# Mutating a minibinder against a TetR C-terminal domain

The target was a Hyphomicrobiales protein containing a Proteobacteria-type C-terminal domain of the TetR transcriptional regulators. The sequence used may cover just one domain.

Target sequence: MLTRLGKAFVEFLCQPSGISPLRTVMSIAERMPEVGRSFYEAGPMCGITRLGAHLDAQVEARVLKIEDTEVAAAQALDSCQSTMFKPLLFNAGGAPTEERVAYVVGIAVRTFLAAYQRR

Starting minibinder, 91 residues: SREEVDEVVALLMAWIRDVIFFSGDIEEAEEHLIKILRILKGRKLSKEEADELISKVREAAKNSKTLEEMRKKMEKVLEEYKKKAYAEAAQ

Modelled complex:
């Protein structure tokens, strides 16, 4: 379940149709901070909040042990994009293959479970 | 200018894409899309452009049963905006 979510998230982030517009939003955010805040609140923050709510349910079910589910959710999403999103953002690499996405997301999920899975 | 239109189009594209992907339901997506249009009103968008786009967001939300349907309608809204805005900038 976590692996499927991480793959969908990275595939979304790395879409060519999203990268160039995102650079423009970042440029505008410096001049109009309210645009930047609204973009973050409507996108990334929503994703973190929804994953955090899922993690809360897993903690209540005693599947996971997590002190701060919001931070854990944010870190899980951040780790899924390693080596793939930033190169695209800086125009320093191409779109990752499906195999590459699965490989990196797999490492991220394994790291997450090593930290938070109840013993 | 064309550069100004490029900037607004990129902003709207990014916003529509992210809002639809991250929102939990149509009502949430509608709220977020209207919020940015209000922020841009009288700045990056004329009052008339912003009001027209807000109206189209409300219509898309009303006429959609799923976020996927709303996304398709909003992509069409963006394409119509692009046509009009670029045509005006070319004058």
């Amino acid at each position: 379940m976590l692996t499927r979510l991480g793959k969908a998230f990275v595939e979304f982030l790395c879409q060519p149709s999203g990268i160039s517009p995102l650079r423009t939003v970042m440029s505008i955010a410096e001049r109009m901070p309210e645009v930047g805040r609204s973009f973050y609140e409507a996108g990334p923050m929503c994703g973190i909040t929804r994953l955090g709510a899922h993690l809360d349910a897993q903690v209540e079910a005693r599947v996971l042990k997590i002190e701060d589910t919001e931070v854990a959710a944010a870190q899980a999403l951040d780790s899924c994009q390693s080596t793939m999103f930033k190169p695209l953002l800086f125009n320093a690499g191409g779109a990752p293959t499906e195999e590459r996405v699965a490989y990196v997301v797999g490492i991220a999920v394994r790291t997450f479970l090593a930290a938070y899975q109840r013993r | 200018s064309r550069e100004e239109v490029d900037e607004v189009v990129a902003l709207l594209m990014a916003w529509i894409r992210d809002v639809i992907f991250f929102s939990g339901d149509i009502e949430e997506a509608e709220e977020h899309l209207i919020k940015i249009l209000r922020i841009l009103k009288g700045r990056k968008l004329s009052k008339e452009e912003a009001d027209e786009l807000i109206s189209k967001v409300r219509e898309a939300a009303k006429n959609s049963k799923t976020l996927e349907e709303m996304r398709k309608k909003m992509e069409k809204v963006l394409e119509e905006y692009k046509k009009k805005a670029y045509a005006e900038a070319a004058q």

The site was mostly helical. It combined aromatic target residues (Phe9, Phe12, Phe39) and other nonpolar ones (Pro21, Val25, Ile28, Val35) with charged residues such as Arg31, Glu34 and Glu41. The binder approached it with helices 1 and 2 and the following loop.

Every verdict on binding came from a prediction, as did every structure, and nothing was measured. A script chose the mutations, and each variant was built from and compared with the best design so far, called the reference.

## 1. p.Phe21Leu

The mutation p.Phe21Leu was predicted to impair binding and was dropped. On binder helix 1, Phe21 had rested against target Phe9 and Phe12, whereas leucine reached only Phe12. Binder Ala10 and Ala14 also lost contact with target Pro21. A broad ring probably spanned the two target aromatics better than a smaller aliphatic group could.

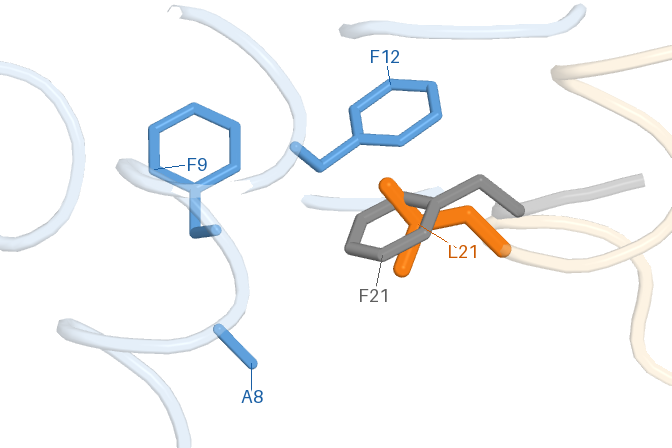
The p.Phe21Leu site, with the old side chain in gray, the new one in orange, and target Ala8, Phe9 and Phe12 in blue. Dashes in these pictures mark polar contacts in a single prediction; the text goes by what most predictions agree on, which may be fewer bonds.

## 2. p.Ile36Tyr

With p.Ile36Tyr, the design came out behind in the prediction, so isoleucine stayed. Ile36, on binder helix 2, had packed against target Val35, but tyrosine only grazed Val35 and Ser38. Its long, polar-tipped ring seemingly fitted this spot poorly, despite a new contact between binder Trp15 and target Ala42.

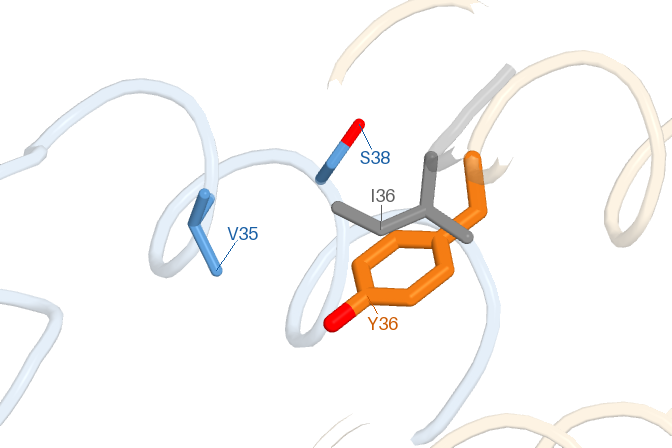
The p.Ile36Tyr mutation beside target Val35 and Ser38.

## 3. p.Arg17Ser

The p.Arg17Ser mutation was predicted to be damaging and was not kept. From binder helix 1, Arg17 had hydrogen-bonded to target Gln15 and the backbone of Phe12, while lying against both residues and Gly18. Serine retained only the packing with Phe12. Although it can form hydrogen bonds, it was presumably too short to reach these partners.

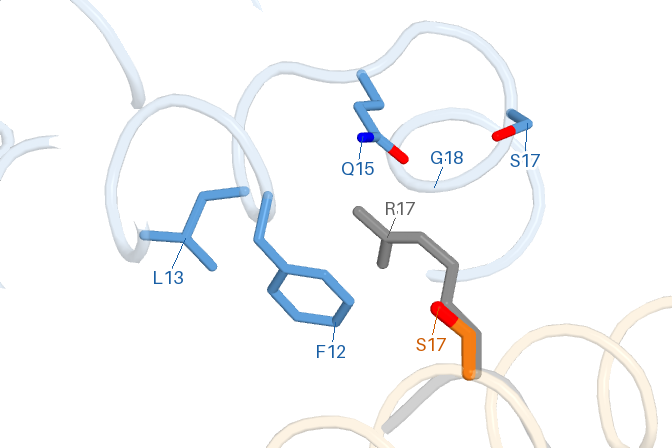
The p.Arg17Ser site with target Phe12, Gln15, Ser17 and Gly18.

## 4. p.Lys35Tyr

The prediction put p.Lys35Tyr far behind the reference, which remained in place. Lys35 on binder helix 2 had formed a salt bridge with target Glu41, something neutral tyrosine cannot do. Losing that charge pair was a plausible cause, but the variant could not be placed reliably on the target, leaving its contacts unknown.

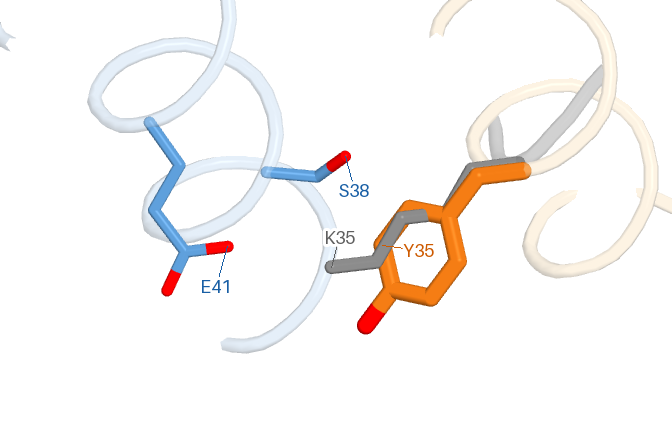
The p.Lys35Tyr variant laid onto the earlier design's pose, near target Ser38 and Glu41.

## 5. p.Trp15Ala

The mutation p.Trp15Ala was predicted to improve binding, and this variant became the reference. Both side chains touched target Phe39 from binder helix 1. With alanine present, binder Leu11 and Ile36 also reached Phe39, and binder Ile39 met target Val35, although binder Asp18 lost its packing with target Phe12 and Phe39. The bulky tryptophan may have held its neighbours away from the surface.

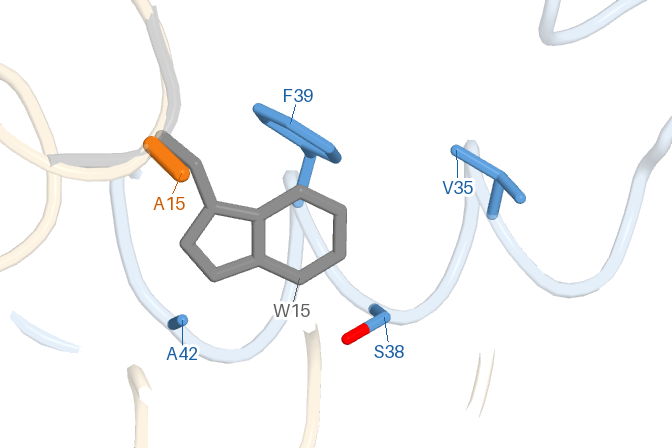
The p.Trp15Ala site among target Val35, Ser38, Phe39 and Ala42.

## 6. p.Ala14Leu

The p.Ala14Leu variant came out about level in the prediction and was not adopted. On binder helix 1, alanine had touched target Pro21 and Phe39, while leucine touched Leu22, Val25 and Phe39. Elsewhere, binder Asp18 regained target Phe12, and a backbone hydrogen bond between binder Ser23 and target Arg50 disappeared. The gains and losses may have cancelled.

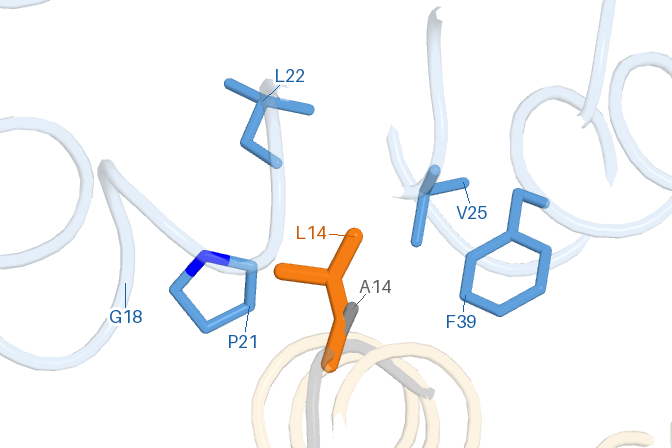
The p.Ala14Leu site with target Pro21, Leu22, Val25 and Phe39.

## 7. p.Ile36Leu

Introducing p.Ile36Leu was predicted to be advantageous, and it was carried forward with Ala15. Both isomers packed against target Phe39 from binder helix 2. Binder Phe22 lost contact with target Pro44, as did binder Ile39 with target Val35, so the contacts did not explain the gain. Leucine branches farther from the backbone and generally suits helices better, which may have contributed.

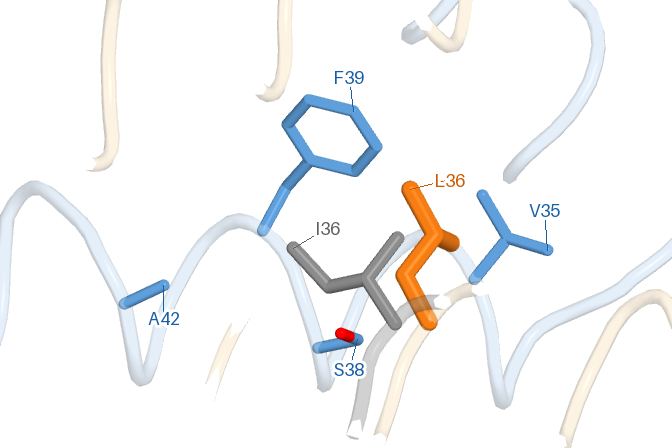
The p.Ile36Leu mutation facing target Val35, Ser38, Phe39 and Ala42.

## 8. p.Leu11Met/p.Phe21Leu

Together, p.Leu11Met/p.Phe21Leu were predicted to be severely damaging and were discarded. In the reference, binder Leu11 had contacted target Val25, Ile28 and Phe39, while Phe21, farther along helix 1, had contacted target Phe9 and Phe12. No dependable arrangement of the new complex emerged. Leu21 had already been unfavorable in an earlier background, but Met11 was never tried alone, so the blame could not be divided.

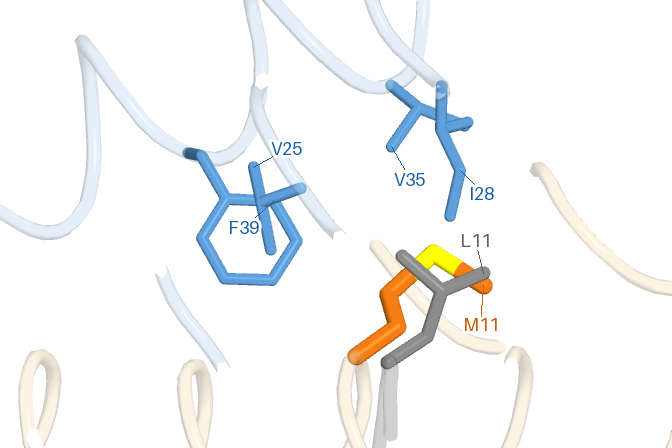
The p.Leu11Met site with target Val25, Ile28, Val35 and Phe39.

## 9. p.Ala14Leu/p.Asp18Val

The pair p.Ala14Leu/p.Asp18Val came out ahead in the prediction, and both helix 1 mutations entered the reference. Binder Leu14 again exchanged target Pro21 for Leu22 and Val25 while keeping Phe39. Binder Asp18 had only skimmed target Phe12, Phe39 and Ala42, whereas valine settled against Ala42. Binder Arg17 gained a hydrogen bond to target Ser17, and binder Ala10 and Lys44 reached target Pro21 and Ile28, respectively.

Removing a charge beside a nonpolar patch plausibly made it easier to bury. However, Val18 was never tried alone, and Leu14 had been neutral in a different background, so neither could take sole credit.

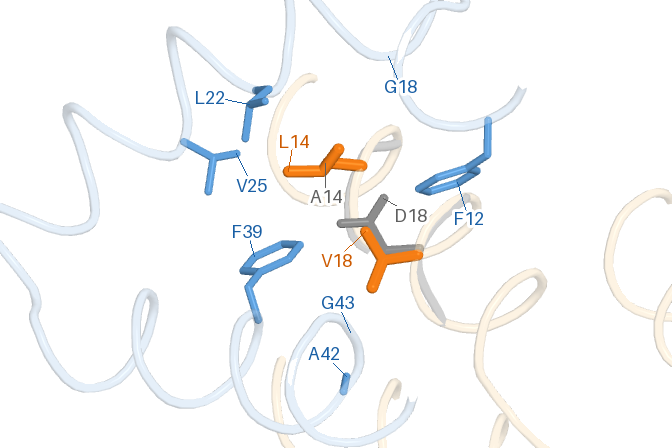
The p.Ala14Leu/p.Asp18Val pair with target Phe12, Leu22, Val25, Phe39 and Ala42.

## 10. p.Leu11Ile

The mutation p.Leu11Ile was predicted to be tolerated, without displacing the reference. On binder helix 1, isoleucine kept leucine's contacts with target Ile28 and Phe39 but lost Val25. Binder Val18 gained target Phe39, while binder Lys44 lost target Ile28. Either isomer appeared able to cover this nonpolar patch.

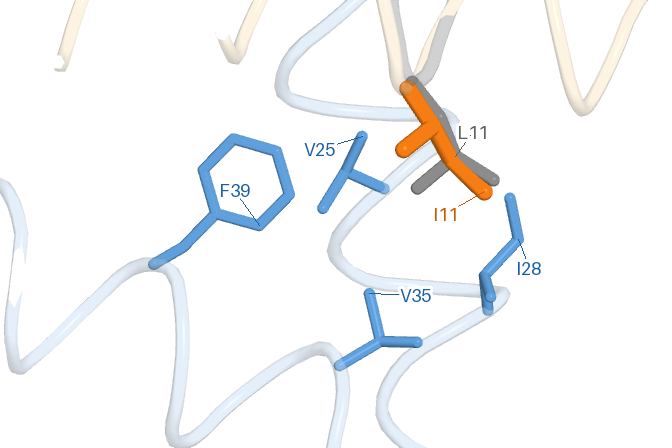
The p.Leu11Ile mutation beside target Val25, Ile28, Val35 and Phe39.

## 11. p.Lys44Leu

Binding was predicted to be impaired by p.Lys44Leu, so lysine stayed. This binder loop residue had lain against target Ile28 and Met32, close to the like charge of Arg31. Leucine removed that potential repulsion but touched only Met32, and binder Ser23 regained its backbone hydrogen bond to target Arg50. Lysine's reach or solubility may have mattered. The lost Ile28 contact was an incomplete explanation, since variant 10 lost it without penalty.

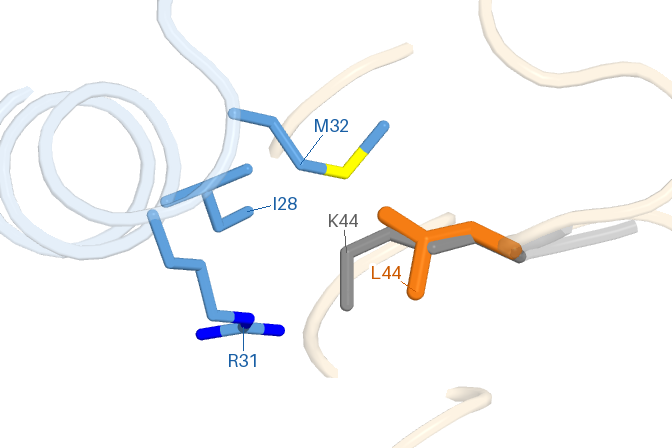
The p.Lys44Leu site near target Ile28, Arg31 and Met32.

## 12. p.Leu11Ile/p.Ser23Ala

Combining p.Leu11Ile/p.Ser23Ala left predicted binding about the same, and neither was retained. Binder Ile11 again touched target Ile28 and Phe39 without Val25, and the surrounding shifts matched variant 10. At binder loop position 23, serine and alanine both merely brushed target Arg50, suggesting that the serine hydroxyl contributed little.

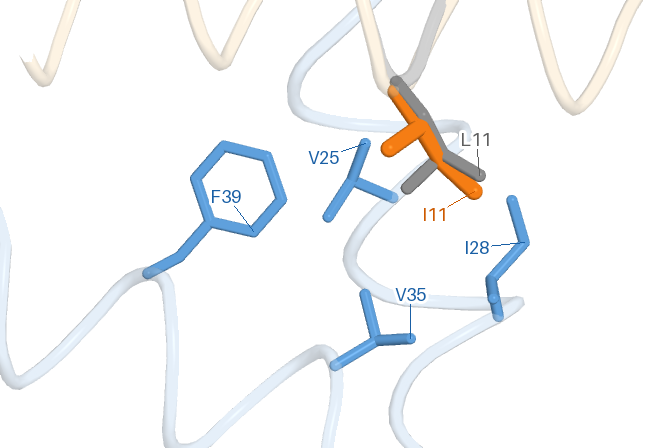
The p.Leu11Ile site in the double variant, with target Val25, Ile28, Val35 and Phe39.

## 13. p.Ala15Val

The p.Ala15Val mutation was predicted to impair binding greatly and was rejected. Alanine on binder helix 1 had sat against target Phe39, which valine hardly touched. Binder Leu11 traded target Phe39 for Val35, binder Val18 traded target Ala42 for Phe39, and binder Arg17 lost target Gly18. Valine branches right beside the backbone and may have disturbed how the helix lay. Alanine had now outperformed two larger residues, consistent with a tight space.

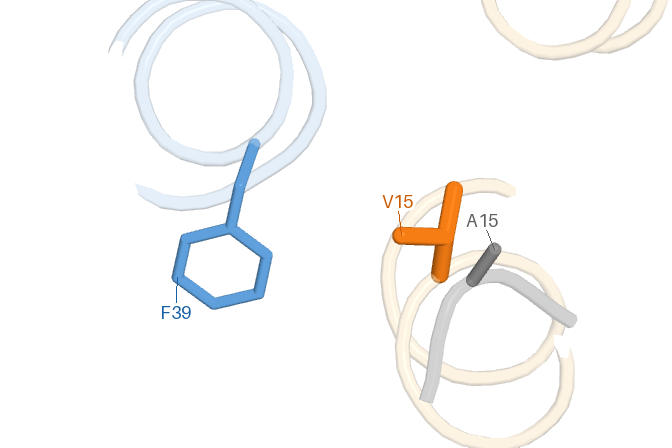
The p.Ala15Val mutation opposite target Phe39.

## 14. p.Asp6Glu

The prediction was essentially unchanged by p.Asp6Glu, and the reference stood. Neither residue made lasting contact with the target from this early position in binder helix 1. Lengthening the side chain by one carbon while keeping its charge probably altered little at the interface.

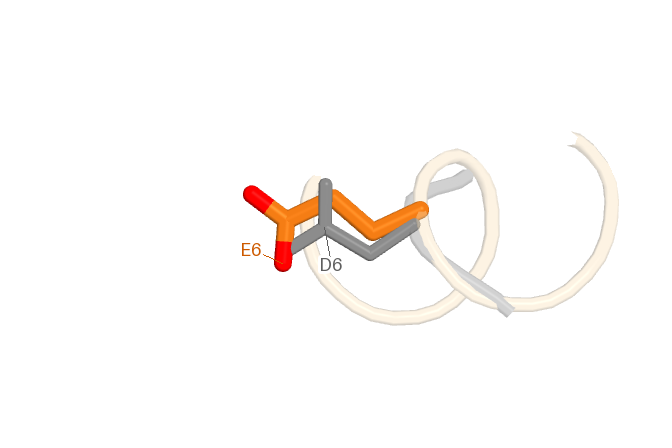
The p.Asp6Glu site, with no target residue close enough to be drawn.

## 15. p.Lys35Leu

With p.Lys35Leu, the design fell far behind in the prediction and was set aside. The salt bridge from binder helix 2 to target Glu41 vanished, and leucine found no consistent partner. Binder Val18, Phe22 and Lys44 also lost target Ala42, Phe12 and Ile28, respectively. Two different uncharged replacements had now fared very poorly, suggesting that the charge pair helped to position the binder.

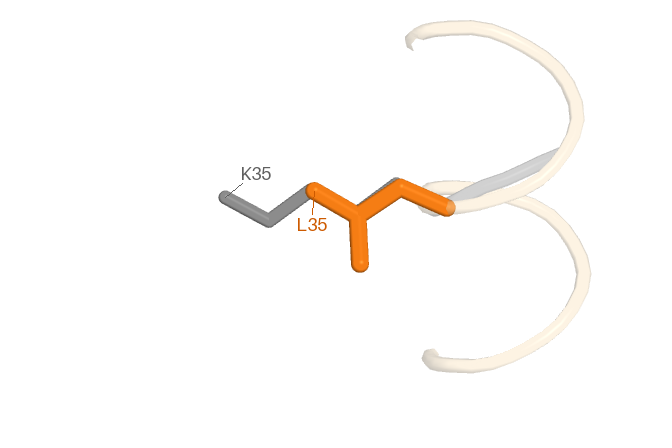
The p.Lys35Leu site with the old binder laid onto the new pose and no target residue near enough to be drawn.

## 16. p.Glu68Asp

The mutation p.Glu68Asp was predicted to be tolerated, with no clear gain, and was not carried forward. On binder helix 4, neither acidic residue engaged the target persistently, which was probably why shortening the side chain mattered so little.

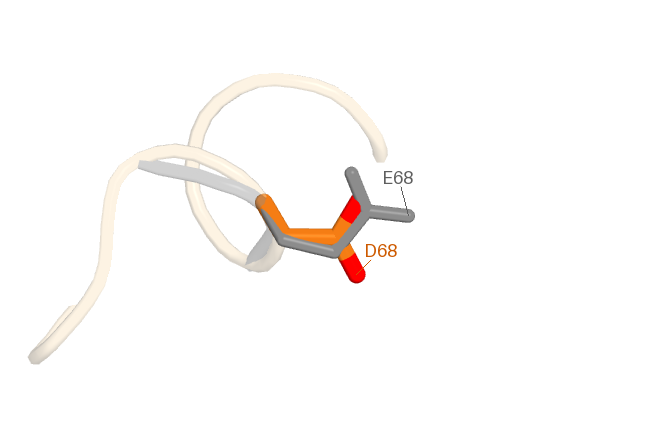
The p.Glu68Asp site, with no target residue within drawing distance.

## The final design

The best design carried p.Ala14Leu/p.Trp15Ala/p.Asp18Val/p.Ile36Leu. It came out far ahead of the start in the prediction, and its interface was modelled with confidence.

Final sequence: SREEVDEVVALLMLAIRVVIFFSGDIEEAEEHLIKLLRILKGRKLSKEEADELISKVREAAKNSKTLEEMRKKMEKVLEEYKKKAYAEAAQ

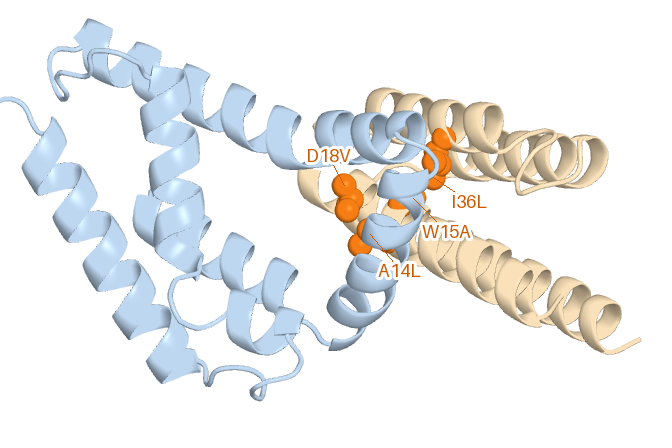
The whole final complex, with the target in pale blue, the binder in pale orange and the side chains that differ from the start as orange spheres.

## What the predictions favored

The predictions favored a close-fitting nonpolar face around target Phe39. On the binder, this meant leucine or isoleucine at 11, a small alanine at 15, leucine at 36, and Leu14 together with Val18. Binder Phe21 and Phe22 supplied aromatic rings against target Phe9 and Phe12, although only Phe21 was tested.

Around that face, they favored long, positively charged binder residues: Arg17 for hydrogen bonds to target Gln15, Ser17 and the Phe12 backbone, Lys44 against target Ile28 and Met32, and especially Lys35 opposite target Glu41. Salt bridges from binder Glu7 and Arg43 to target Arg31 and Glu34, respectively, were present but untested.

The binder choices to avoid, by these predictions, were tryptophan or valine at 15, tyrosine at 36, serine at 17, leucine at 21 or 44, and uncharged replacements at 35. Conservative changes at 6, 23 and 68, which had little or no contact with the target, offered no predicted advantage.